# Mutating a nanobody against CusR

Target, the bacterial transcriptional activator CusR (possibly a single domain of it): MTRGATRITLTSKEFTLLEFFLRHQGEVLPRSLIASQVWDMNFDSDTNAIDVAVKRLRAKIDNDFEPKLIQTVRGVGYMLEVPDGR

Starting nanobody (VHH): QVQLQESGGGLVQAGGSLRLSCAASGSGFRIVWMGWYRQAPGKEREFVAGILSNGLEFYADSVKGRFTISRDNDTVYLQMNSLKPEDTAVYYCAAYARRRSRYDKIYLYWGQGTQVTVSS

Computed backbone of the complex, before any changes:
């Protein structure tokens, strides 16, 4: 079974989030850091927007695919890791 | 150190096609992302299309259905169809790459750019 050409369209914000994860691949990124770097805002007490954005990105890159790229680190934030494949 | 070399730019009439290439050179690196970005005069650089090492292809809304990214080893291509004057820009290739050790830091590399001009 070949890895098919899967085409994913990203909004500007979704791409900014993906790029931030790629730049920090393998690092656990706290919600507050994601908020400040992707939204250019200080959201220490309001991380719901981050969780919604990550959910939308997962729907595009993870939900129908294995292995999952984005991992939730409970109580902290998120991490992205792209396995060494091709 | 990874070096990126773009080619394939030029002058084309609206409705035409061009194919950009970006060849990565260097040894001991594993490229995890290669992508195309563009910058028109007086505008910020914007994402166009990219490809992850797992084969997923990503596109900006503005080029959906007109551009196709593909990869052959460490060379990435951008097939640009149905070109519009709004696509006129310098197109840059970029890559995120890691040295062989999984503990090495990921670095972002840029090419020097190739001009695409679409005349009406």
């Amino acid at each position: 079974m070949t890895r098919g050409a899967t085409r994913i369209t990203l909004t500007s914000k979704e791409f900014t989030l993906l790029e931030f994860f790629l730049r920090h691949q393998g690092e656990v990124l706290p919600r507050s850091l994601i908020a400040s770097q992707v939204w250019d805002m200080n959201f220490d007490s309001d991380t719901n927007a981050i969780d919604v954005a990550v959910k939308r990105l997962r729907a595009k890159i993870d939900n129908d695919f294995e292995p999952k790229l984005i991992q939730t680190v409970r109580g902290v934030g998120y991490m992205l890791e792209v396995p060494d494949g091709r | 150190q990874v070096q990126l070399q773009e080619s394939g730019g030029g002058l084309v009439q609206a409705g035409g096609s061009l194919r950009l290439s970006c060849a990565a050179s260097g040894s001991g690196f594993r490229i995890v992302w290669m992508g195309w970005y563009r910058q028109a005069p007086g505008k910020e650089r914007e994402f166009v299309a990219g490809i992850l090492s797992n084969g997923l292809e990503f596109y900006a809304d503005s080029v959906k259905g007109r551009f196709t990214i593909s990869r052959d080893n460490d060379t990435v291509y951008l097939q640009m169809n149905s070109l519009k004057p709004e696509d006129t820009a310098v197109y840059y290739c970029a890559a995120y790459a890691r040295r062989r050790s999984r503990y090495d830091k990921i670095y972002l590399y840029w090419g020097q750019g190739t001009q695409v001009t679409v005349s009406s």

Residues are numbered sequentially along each chain, not by an antibody scheme. All structures and binding outcomes here were computed, and none was tested by experiment.

The site on CusR took in a strand running from Thr6 to Leu10, a helical face bearing Phe15, Leu18, Glu19, Leu22 and Arg23, and nearby Ile61 and Phe65. Loop residues Gln25 and Glu81 to Asp84 lay along its edge. In the starting model, the nanobody's CDR2 ran beside the strand, while CDR1, CDR3 and part of the framework covered the helix and loops.

A script chose the mutations, all in the nanobody. Each variant was built on and compared with the reference, meaning the best design up to that point.

## Val32Leu + Arg98Lys

Val32 in CDR1 only grazed the target's Gln25, and Arg98 in CDR3 formed a salt bridge with its Glu81. Changing them to leucine and lysine gave a predicted gain, and the variant became the reference. Leu32 rested against Gln25, whereas Lys98 gave up the bridge and only brushed Gln25. The longer hydrophobic side chain may have improved the fit, though the mutations were not tested apart.

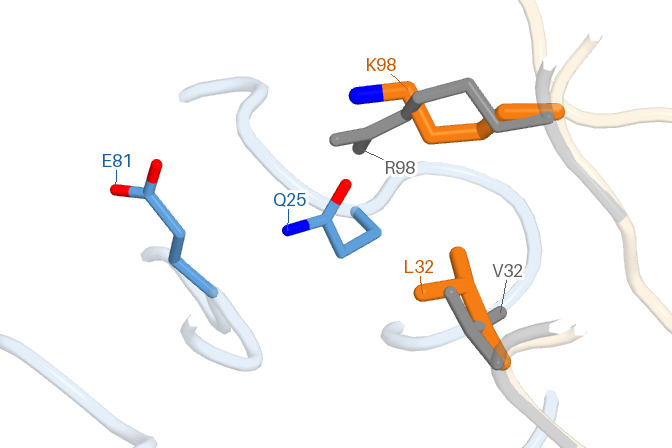
Arg98Lys and Val32Leu near Gln25 and Glu81, with old side chains in gray, new ones in orange and target residues in blue. These views use one predicted model apiece and draw its polar contacts as dashes; the text follows the consensus of the predictions, so the two can differ.

## Leu52Phe + Ile106Asp

Leu52 in CDR2, which touched the target's Leu22 and Val82, became phenylalanine. Ile106 in CDR3, which lay against its Arg23 and Gln25, became aspartate. The predicted loss was large, and the reference stood. No reliable binding arrangement emerged, so new contacts could not be read. A ring may have crowded position 52, or a charge may have poorly replaced the nonpolar contact at 106.

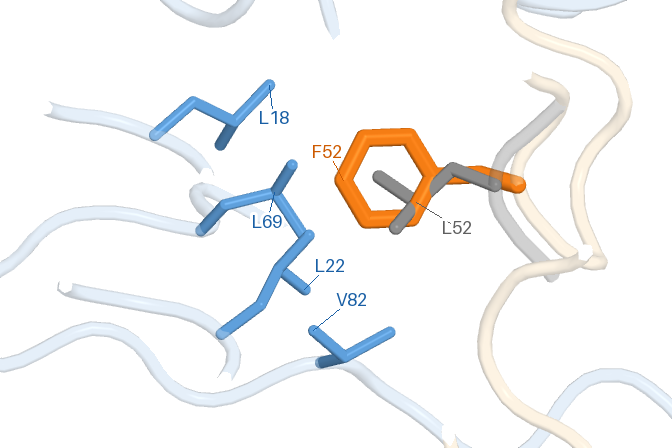
Leu52Phe beside the target's Leu18, Leu22, Leu69 and Val82.

## Asn54Val + Phe58Leu

Within CDR2, Asn54 skimmed the target's Arg3 and Leu69, while Phe58 reached its Ile8, Leu10, Leu18 and Ile61. Valine and leucine in their places were expected to reduce affinity sharply, and were not kept. Val54 met Arg3 and Pro83, and Leu58 retained only Ile8 and Leu10. The nanobody's Tyr37 gained a hydrogen bond to Glu19. These shifts did not clearly explain so large a drop.

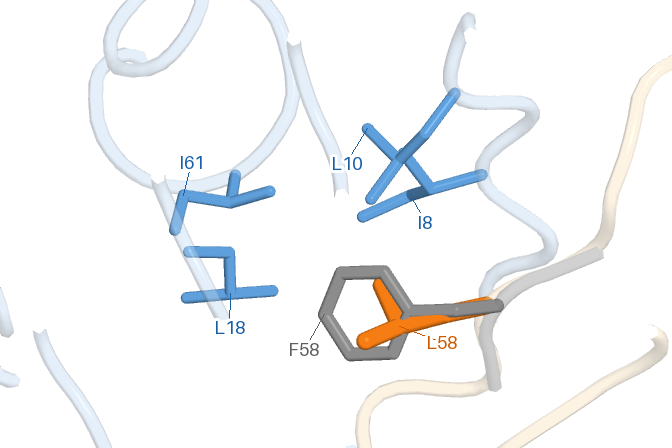
Phe58Leu among the target's Ile8, Leu10, Leu18 and Ile61.

## Leu56Ile + Ile106Pro

This variant put isoleucine at CDR2's Leu56, which nestled among the target's Thr6, Ile8, Ile61 and Phe65, and proline at Ile106, next to its Arg23 and Gln25. A large predicted loss ruled the pair out. The model could not place the nanobody with any certainty. Isoleucine branches closer to the backbone than leucine and proline restricts a loop, so either could have disturbed the fit.

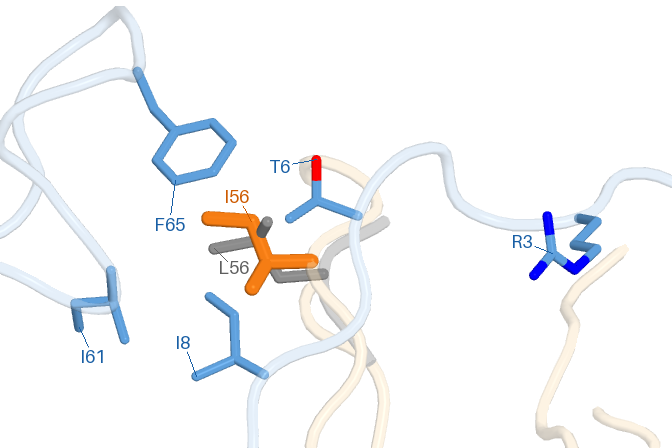
Leu56Ile with the target's Thr6, Ile8, Ile61 and Phe65.

## Lys98Gln + Ile106Val

Lys98, in marginal contact with the target's Gln25, became glutamine, and Ile106, against Arg23 and Gln25, became valine. The pair was expected to enhance affinity and was carried forward. Gln98 hydrogen-bonded to Gln25, and Val106 kept the Arg23 contact. Elsewhere, the nanobody's Leu32 reached Val82 and its Arg102 formed a salt bridge with Glu81. Together the mutations may have let CDR3 settle more closely against the target's loops.

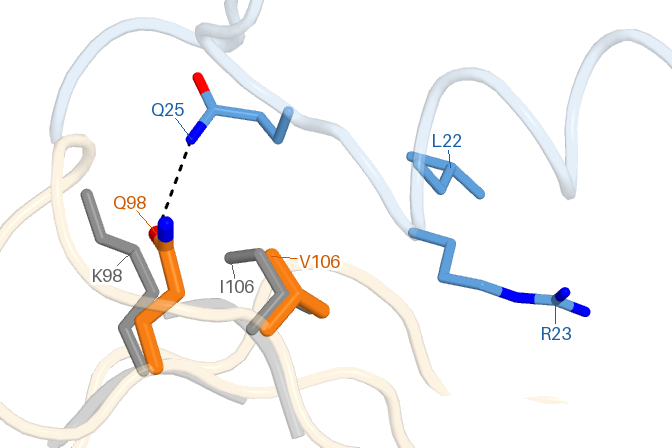
Ile106Val and Lys98Gln near the target's Leu22, Arg23 and Gln25.

## Asn54Ile + Phe58Leu

Asn54, at the fringe of the target's Leu69, was changed to isoleucine, and Phe58 again to leucine, in its hollow of Ile8, Leu10, Leu18 and Ile61. The result was a predicted loss, leaving the reference unchanged. Ile54 lay against Arg3 and Leu69, and the nanobody's Leu52 met Leu22, but Leu58 fell short of Leu18 and Ile61. Extra hydrophobic contact at 54 was apparently not enough to help this combination.

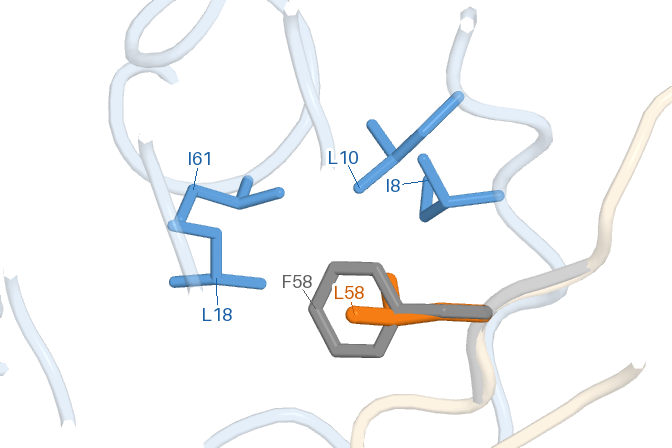
Phe58Leu facing the target's Ile8, Leu10, Leu18 and Ile61.

## Leu32Met + Tyr96Arg

Leu32 touched the target's Gln25 and Val82, while CDR3's Tyr96 lay across Glu19 and Arg23 and hydrogen-bonded to Glu19. Substituting methionine and arginine was expected to reduce affinity, so the variant was dropped. Arg96 made a salt bridge with Glu19 and touched Leu22 and Arg23, but Met32 lost Val82. The nanobody's Thr68, Arg102 and Val106 also lost their links to Arg7, Glu81 and Arg23, respectively. A positive charge beside Arg23 may have offset the new bridge.

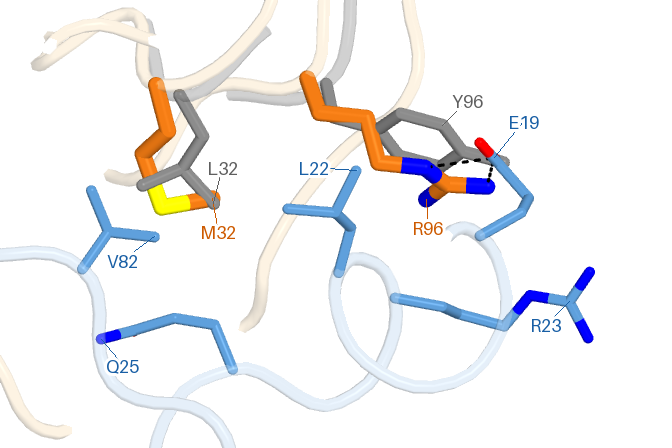
Tyr96Arg and Leu32Met with the target's Glu19, Leu22, Arg23, Gln25 and Val82.

## Trp33Phe + Phe58Leu

Trp33 in CDR1 covered the target's Phe15, Leu18 and Leu22, and Phe58 touched Ile8, Leu10, Leu18 and Ile61. Shrinking them to phenylalanine and leucine produced a predicted gain and a new reference. Phe33 kept Phe15 and Leu22, and Leu58 kept Ile8 and Leu10. The nanobody's Tyr37 now leaned on Glu19, and its Leu52 on Leu22. Less bulk may have let these neighbors approach the helix. Leu58 had appeared in losing variants, so its effect seemed to depend on the accompanying mutation.

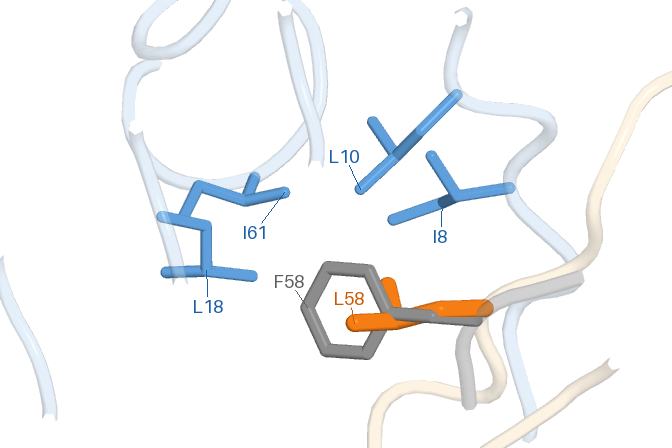
Phe58Leu with the target's Ile8, Leu10, Leu18 and Ile61.

## Leu32Arg + Arg102Leu

Arginine replaced Leu32, beside the target's Gln25 and Val82. Leucine replaced Arg102 in CDR3, which had bridged to Glu81, touched Asp84 and made a backbone hydrogen bond to Gln25. The exchange brought a predicted loss and was set aside. Arg32 bonded to Gln25, Asp84 and the backbone of Val82 and Pro83, while Leu102 found no lasting partner. The nanobody's Ser53 also bonded to Pro83, but its Arg30 lost bonds to that same backbone and Gln98 lost Gln25. Arg32 probably displaced existing interactions, and the nanobody's Arg100 now sat near the like-charged Arg86 of the target.

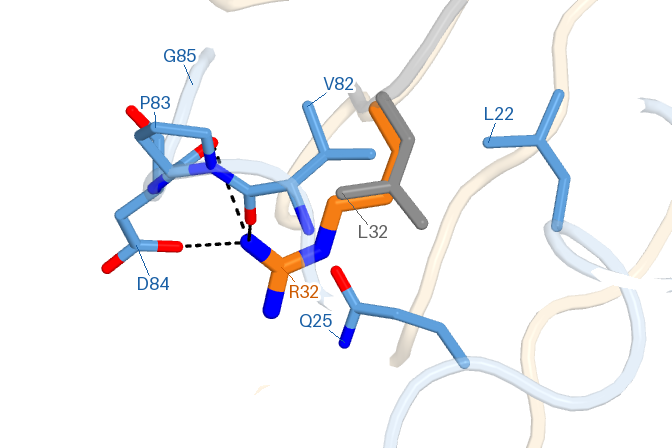
Leu32Arg near the target's Gln25, Val82, Pro83 and Asp84.

## Asn54Val + Tyr96Phe

Asn54, just within reach of the target's Leu69, became valine. Tyr96, which hydrogen-bonded to Glu19 and covered Glu19, Leu22 and Arg23, became phenylalanine. Predicted affinity was essentially unchanged, and the reference stayed. Phe96 kept its ring on Glu19 and Leu22 without the hydrogen bond, while Val54 met Arg3 and Leu69. The nanobody's Leu56 and Glu57 added contacts at the target's Arg3 to Ala5, though Tyr37 eased off Glu19. Either the hydroxyl mattered little or the additions compensated.

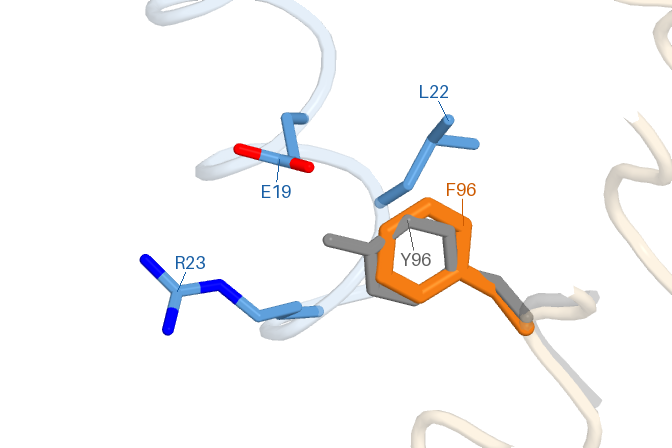
Tyr96Phe over the target's Glu19, Leu22 and Arg23.

## Tyr107Arg + Leu108Lys

Neither Tyr107 nor Leu108 in CDR3 touched the target consistently. Arginine and lysine there made no appreciable difference to the prediction and were not adopted. Arg107 remained free, and Lys108 formed a salt bridge with the target's Glu19. The nanobody's Arg30 gained a hydrogen bond to Gln25 as its Arg102 lost touch with Asp84. A peripheral bridge may be worth little when water competes for both charges.

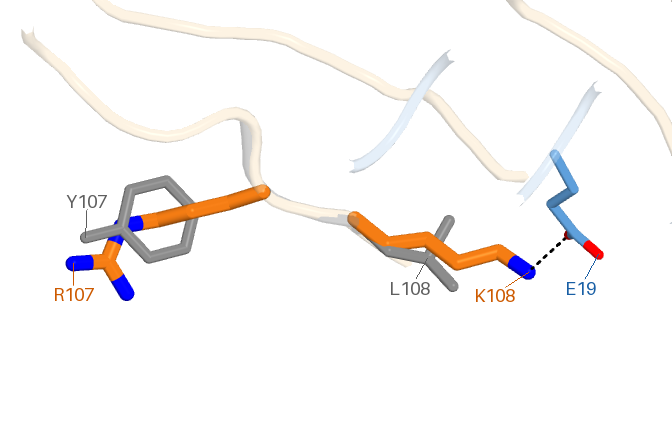
Leu108Lys and Tyr107Arg, with the target's Glu19.

## Glu57Gln + Arg102Thr

Glu57 in CDR2 paired its backbone with the target's Thr6 and Ile8 and formed a salt bridge with Arg7. Arg102 engaged Gln25, Glu81 and Asp84. With glutamine and threonine substituted, expected affinity held level, as did the reference. Gln57 preserved the backbone bonds and still lay against Arg7, while Thr102 disengaged and the nanobody's Gln98 lost its bond to Gln25. Both salt bridges therefore appeared dispensable while the strand pairing survived.

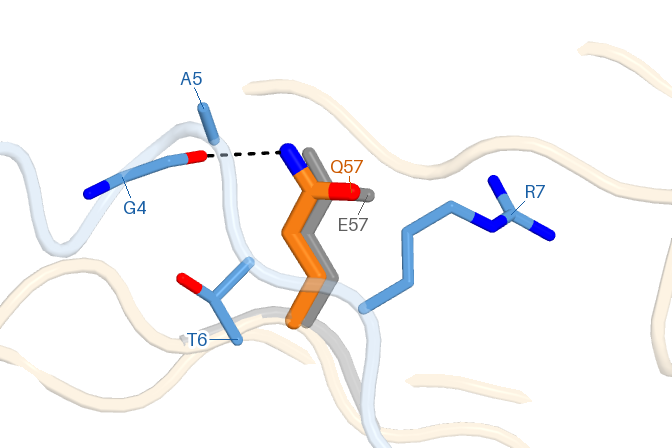
Glu57Gln alongside the target's Gly4, Ala5, Thr6 and Arg7.

## Arg30Leu + Tyr59Pro

Arg30 in CDR1, which bridged to the target's Asp84 and bonded to the backbone of Val82 and Pro83, became leucine. Tyr59 in CDR2, which touched Arg7 and paired its backbone with Ile8 and Leu10, became proline. This was expected to reduce affinity greatly, and was discarded. Leu30 merely rested on Asp84, which the nanobody's Arg100 now bridged, and Pro59 hardly met the strand. Proline has no backbone NH to donate, so broken pairing was a likely cause, although Arg30's lost bonds may also have counted.

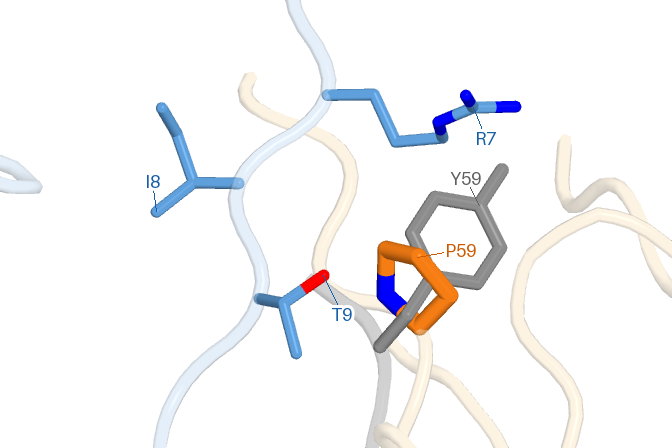
Tyr59Pro opposite the target's Arg7, Ile8 and Thr9.

## Leu52Phe + Glu57Asp

Leu52, against the target's Leu22, became phenylalanine, and Glu57, bonded to Thr6, Arg7 and Ile8, became aspartate. The prediction showed a large loss, and neither was retained. Phe52 spread across Leu18, Leu22, Leu69 and Val82, but Asp57 lost both the backbone pairing and the salt bridge. The nanobody's Tyr37 also left Glu19. The bulky ring may have levered CDR2 off the strand, or aspartate, a poor strand former, may have loosened it.

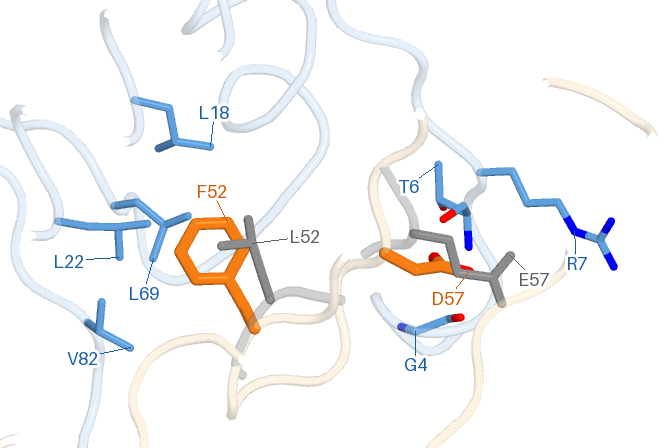
Glu57Asp and Leu52Phe with the target's Thr6, Arg7, Leu18, Leu22, Leu69 and Val82.

## Tyr59Asp + Arg102Tyr

Tyr59 lay on the target's Arg7 and paired with Ile8 and Leu10, while Arg102 contacted Gln25, Glu81 and Asp84. Aspartate and tyrosine in their places were predicted to be neutral, so the reference remained. Asp59 kept the backbone bonds and added a hydrogen bond to Thr9. Tyr102 made no persistent contact, and the nanobody's Arg30 picked up Gln25. Set against the proline variant, this suggested that position 59 contributed mainly through its backbone.

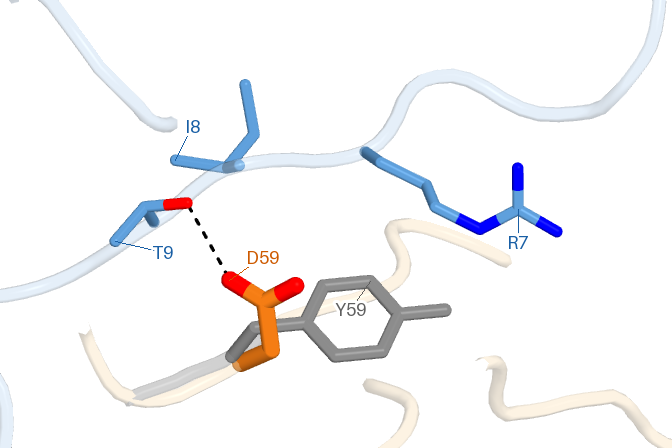
Tyr59Asp beside the target's Arg7, Ile8 and Thr9.

## Phe33Ser + Tyr96Lys

Serine took the place of Phe33, on the target's Phe15 and Leu22, and lysine that of Tyr96, on Glu19, Leu22 and Arg23. A steep predicted loss followed, and the variant was rejected. Its position on the target was too uncertain to assign contacts. Removing both rings probably stripped the helix of much of its hydrophobic cover.

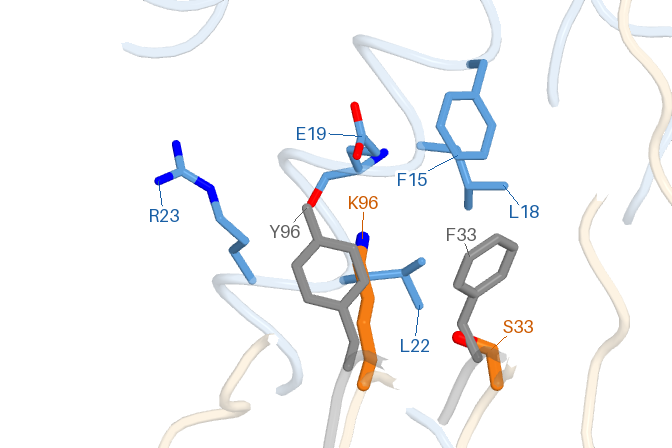
Tyr96Lys and Phe33Ser, overlaid on the earlier design's pose, with the target's Phe15, Leu18, Glu19, Leu22 and Arg23.

## Leu52Ile + Asn54Ile

Leu52 contacted the target's Leu22, and Asn54 grazed Leu69. Isoleucine at both was expected to reduce affinity and was not carried forward. Ile52 shifted to Leu18, and Ile54 met Arg3, Leu69 and Pro83. Meanwhile the nanobody's Leu56 lost Phe65, Tyr96 lost Leu22 and Arg102 lost Asp84. The branched side chains may have nudged CDR2 out of place.

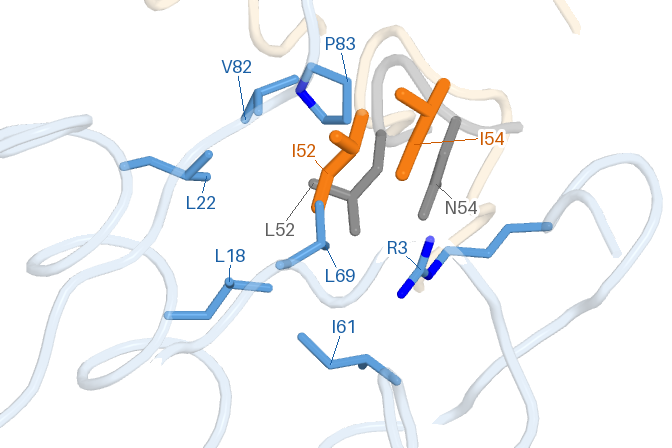
Asn54Ile and Leu52Ile near the target's Arg3, Leu18, Leu22, Leu69 and Pro83.

## Gln98Asn + Arg102Lys

Gln98, hydrogen-bonded to the target's Gln25, became asparagine, and Arg102, engaged with Gln25, Glu81 and Asp84, became lysine. There was no clear predicted change, and the reference was kept. The shorter Asn98 only skimmed Gln25, but the nanobody's Arg30 bonded to it instead. Lys102 preserved the Glu81 bridge and made a backbone hydrogen bond to Asp84. This polar edge seemed able to trade partners cheaply.

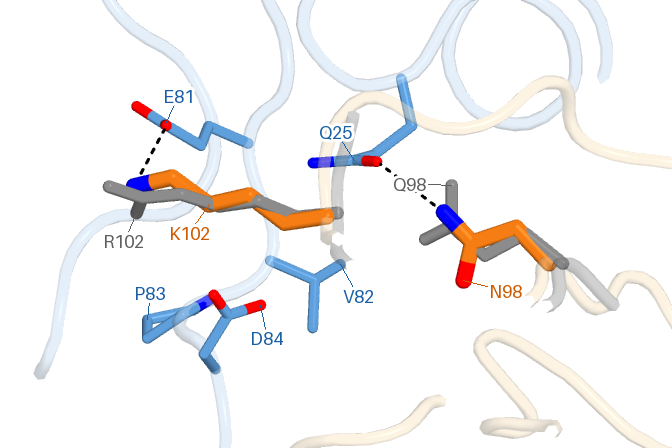
Arg102Lys and Gln98Asn with the target's Gln25, Glu81 and Asp84.

## The final design

The best design overall was the Trp33Phe + Phe58Leu variant. Relative to the start it carried Val32Leu + Trp33Phe + Phe58Leu + Arg98Gln + Ile106Val, with a large predicted gain and a confidently modelled interface.

Final nanobody: QVQLQESGGGLVQAGGSLRLSCAASGSGFRILFMGWYRQAPGKEREFVAGILSNGLELYADSVKGRFTISRDNDTVYLQMNSLKPEDTAVYYCAAYAQRRSRYDKVYLYWGQGTQVTVSS

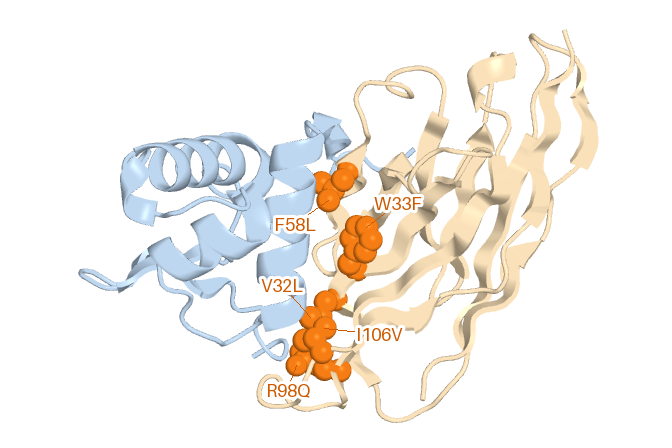
The whole final complex, with the target in pale blue, the nanobody in pale orange and side chains that differ from the start as orange spheres.

## What CusR wants from a binder

The predictions favored a CDR2 whose backbone paired with the target's strand, from Thr6 to Leu10, through nanobody positions 57 and 59. Glutamate or glutamine served at 57, and tyrosine or aspartate at 59. Leucines at 52, 56 and 58 supplied the adjoining hydrophobic contacts, although Leu58 succeeded only alongside Phe33.

Over the target's helix, the models favored rings: Phe33 and framework Tyr37 and Phe47 around Phe15, and tyrosine or phenylalanine at 96 over Glu19 and Leu22. At the edge, the preferred combination was Leu32 against Gln25 and Val82, Gln98 bonded to Gln25, Val106 on Arg23, and Arg30 holding the Val82 to Asp84 loop. Position 102 tolerated varied side chains, and added salt bridges brought no predicted gain.

Since the mutations came in pairs, the warnings remain inferences. The predictions argued against proline at 59 or 106, aspartate at 57 or 106, phenylalanine at 52, isoleucine at 52, 54 or 56, serine at 33, leucine at 30, methionine at 32, and a positive charge at 32 or 96. Overall, they favored intact strand pairing and well-fitted hydrophobic side chains over extra bulk or charge.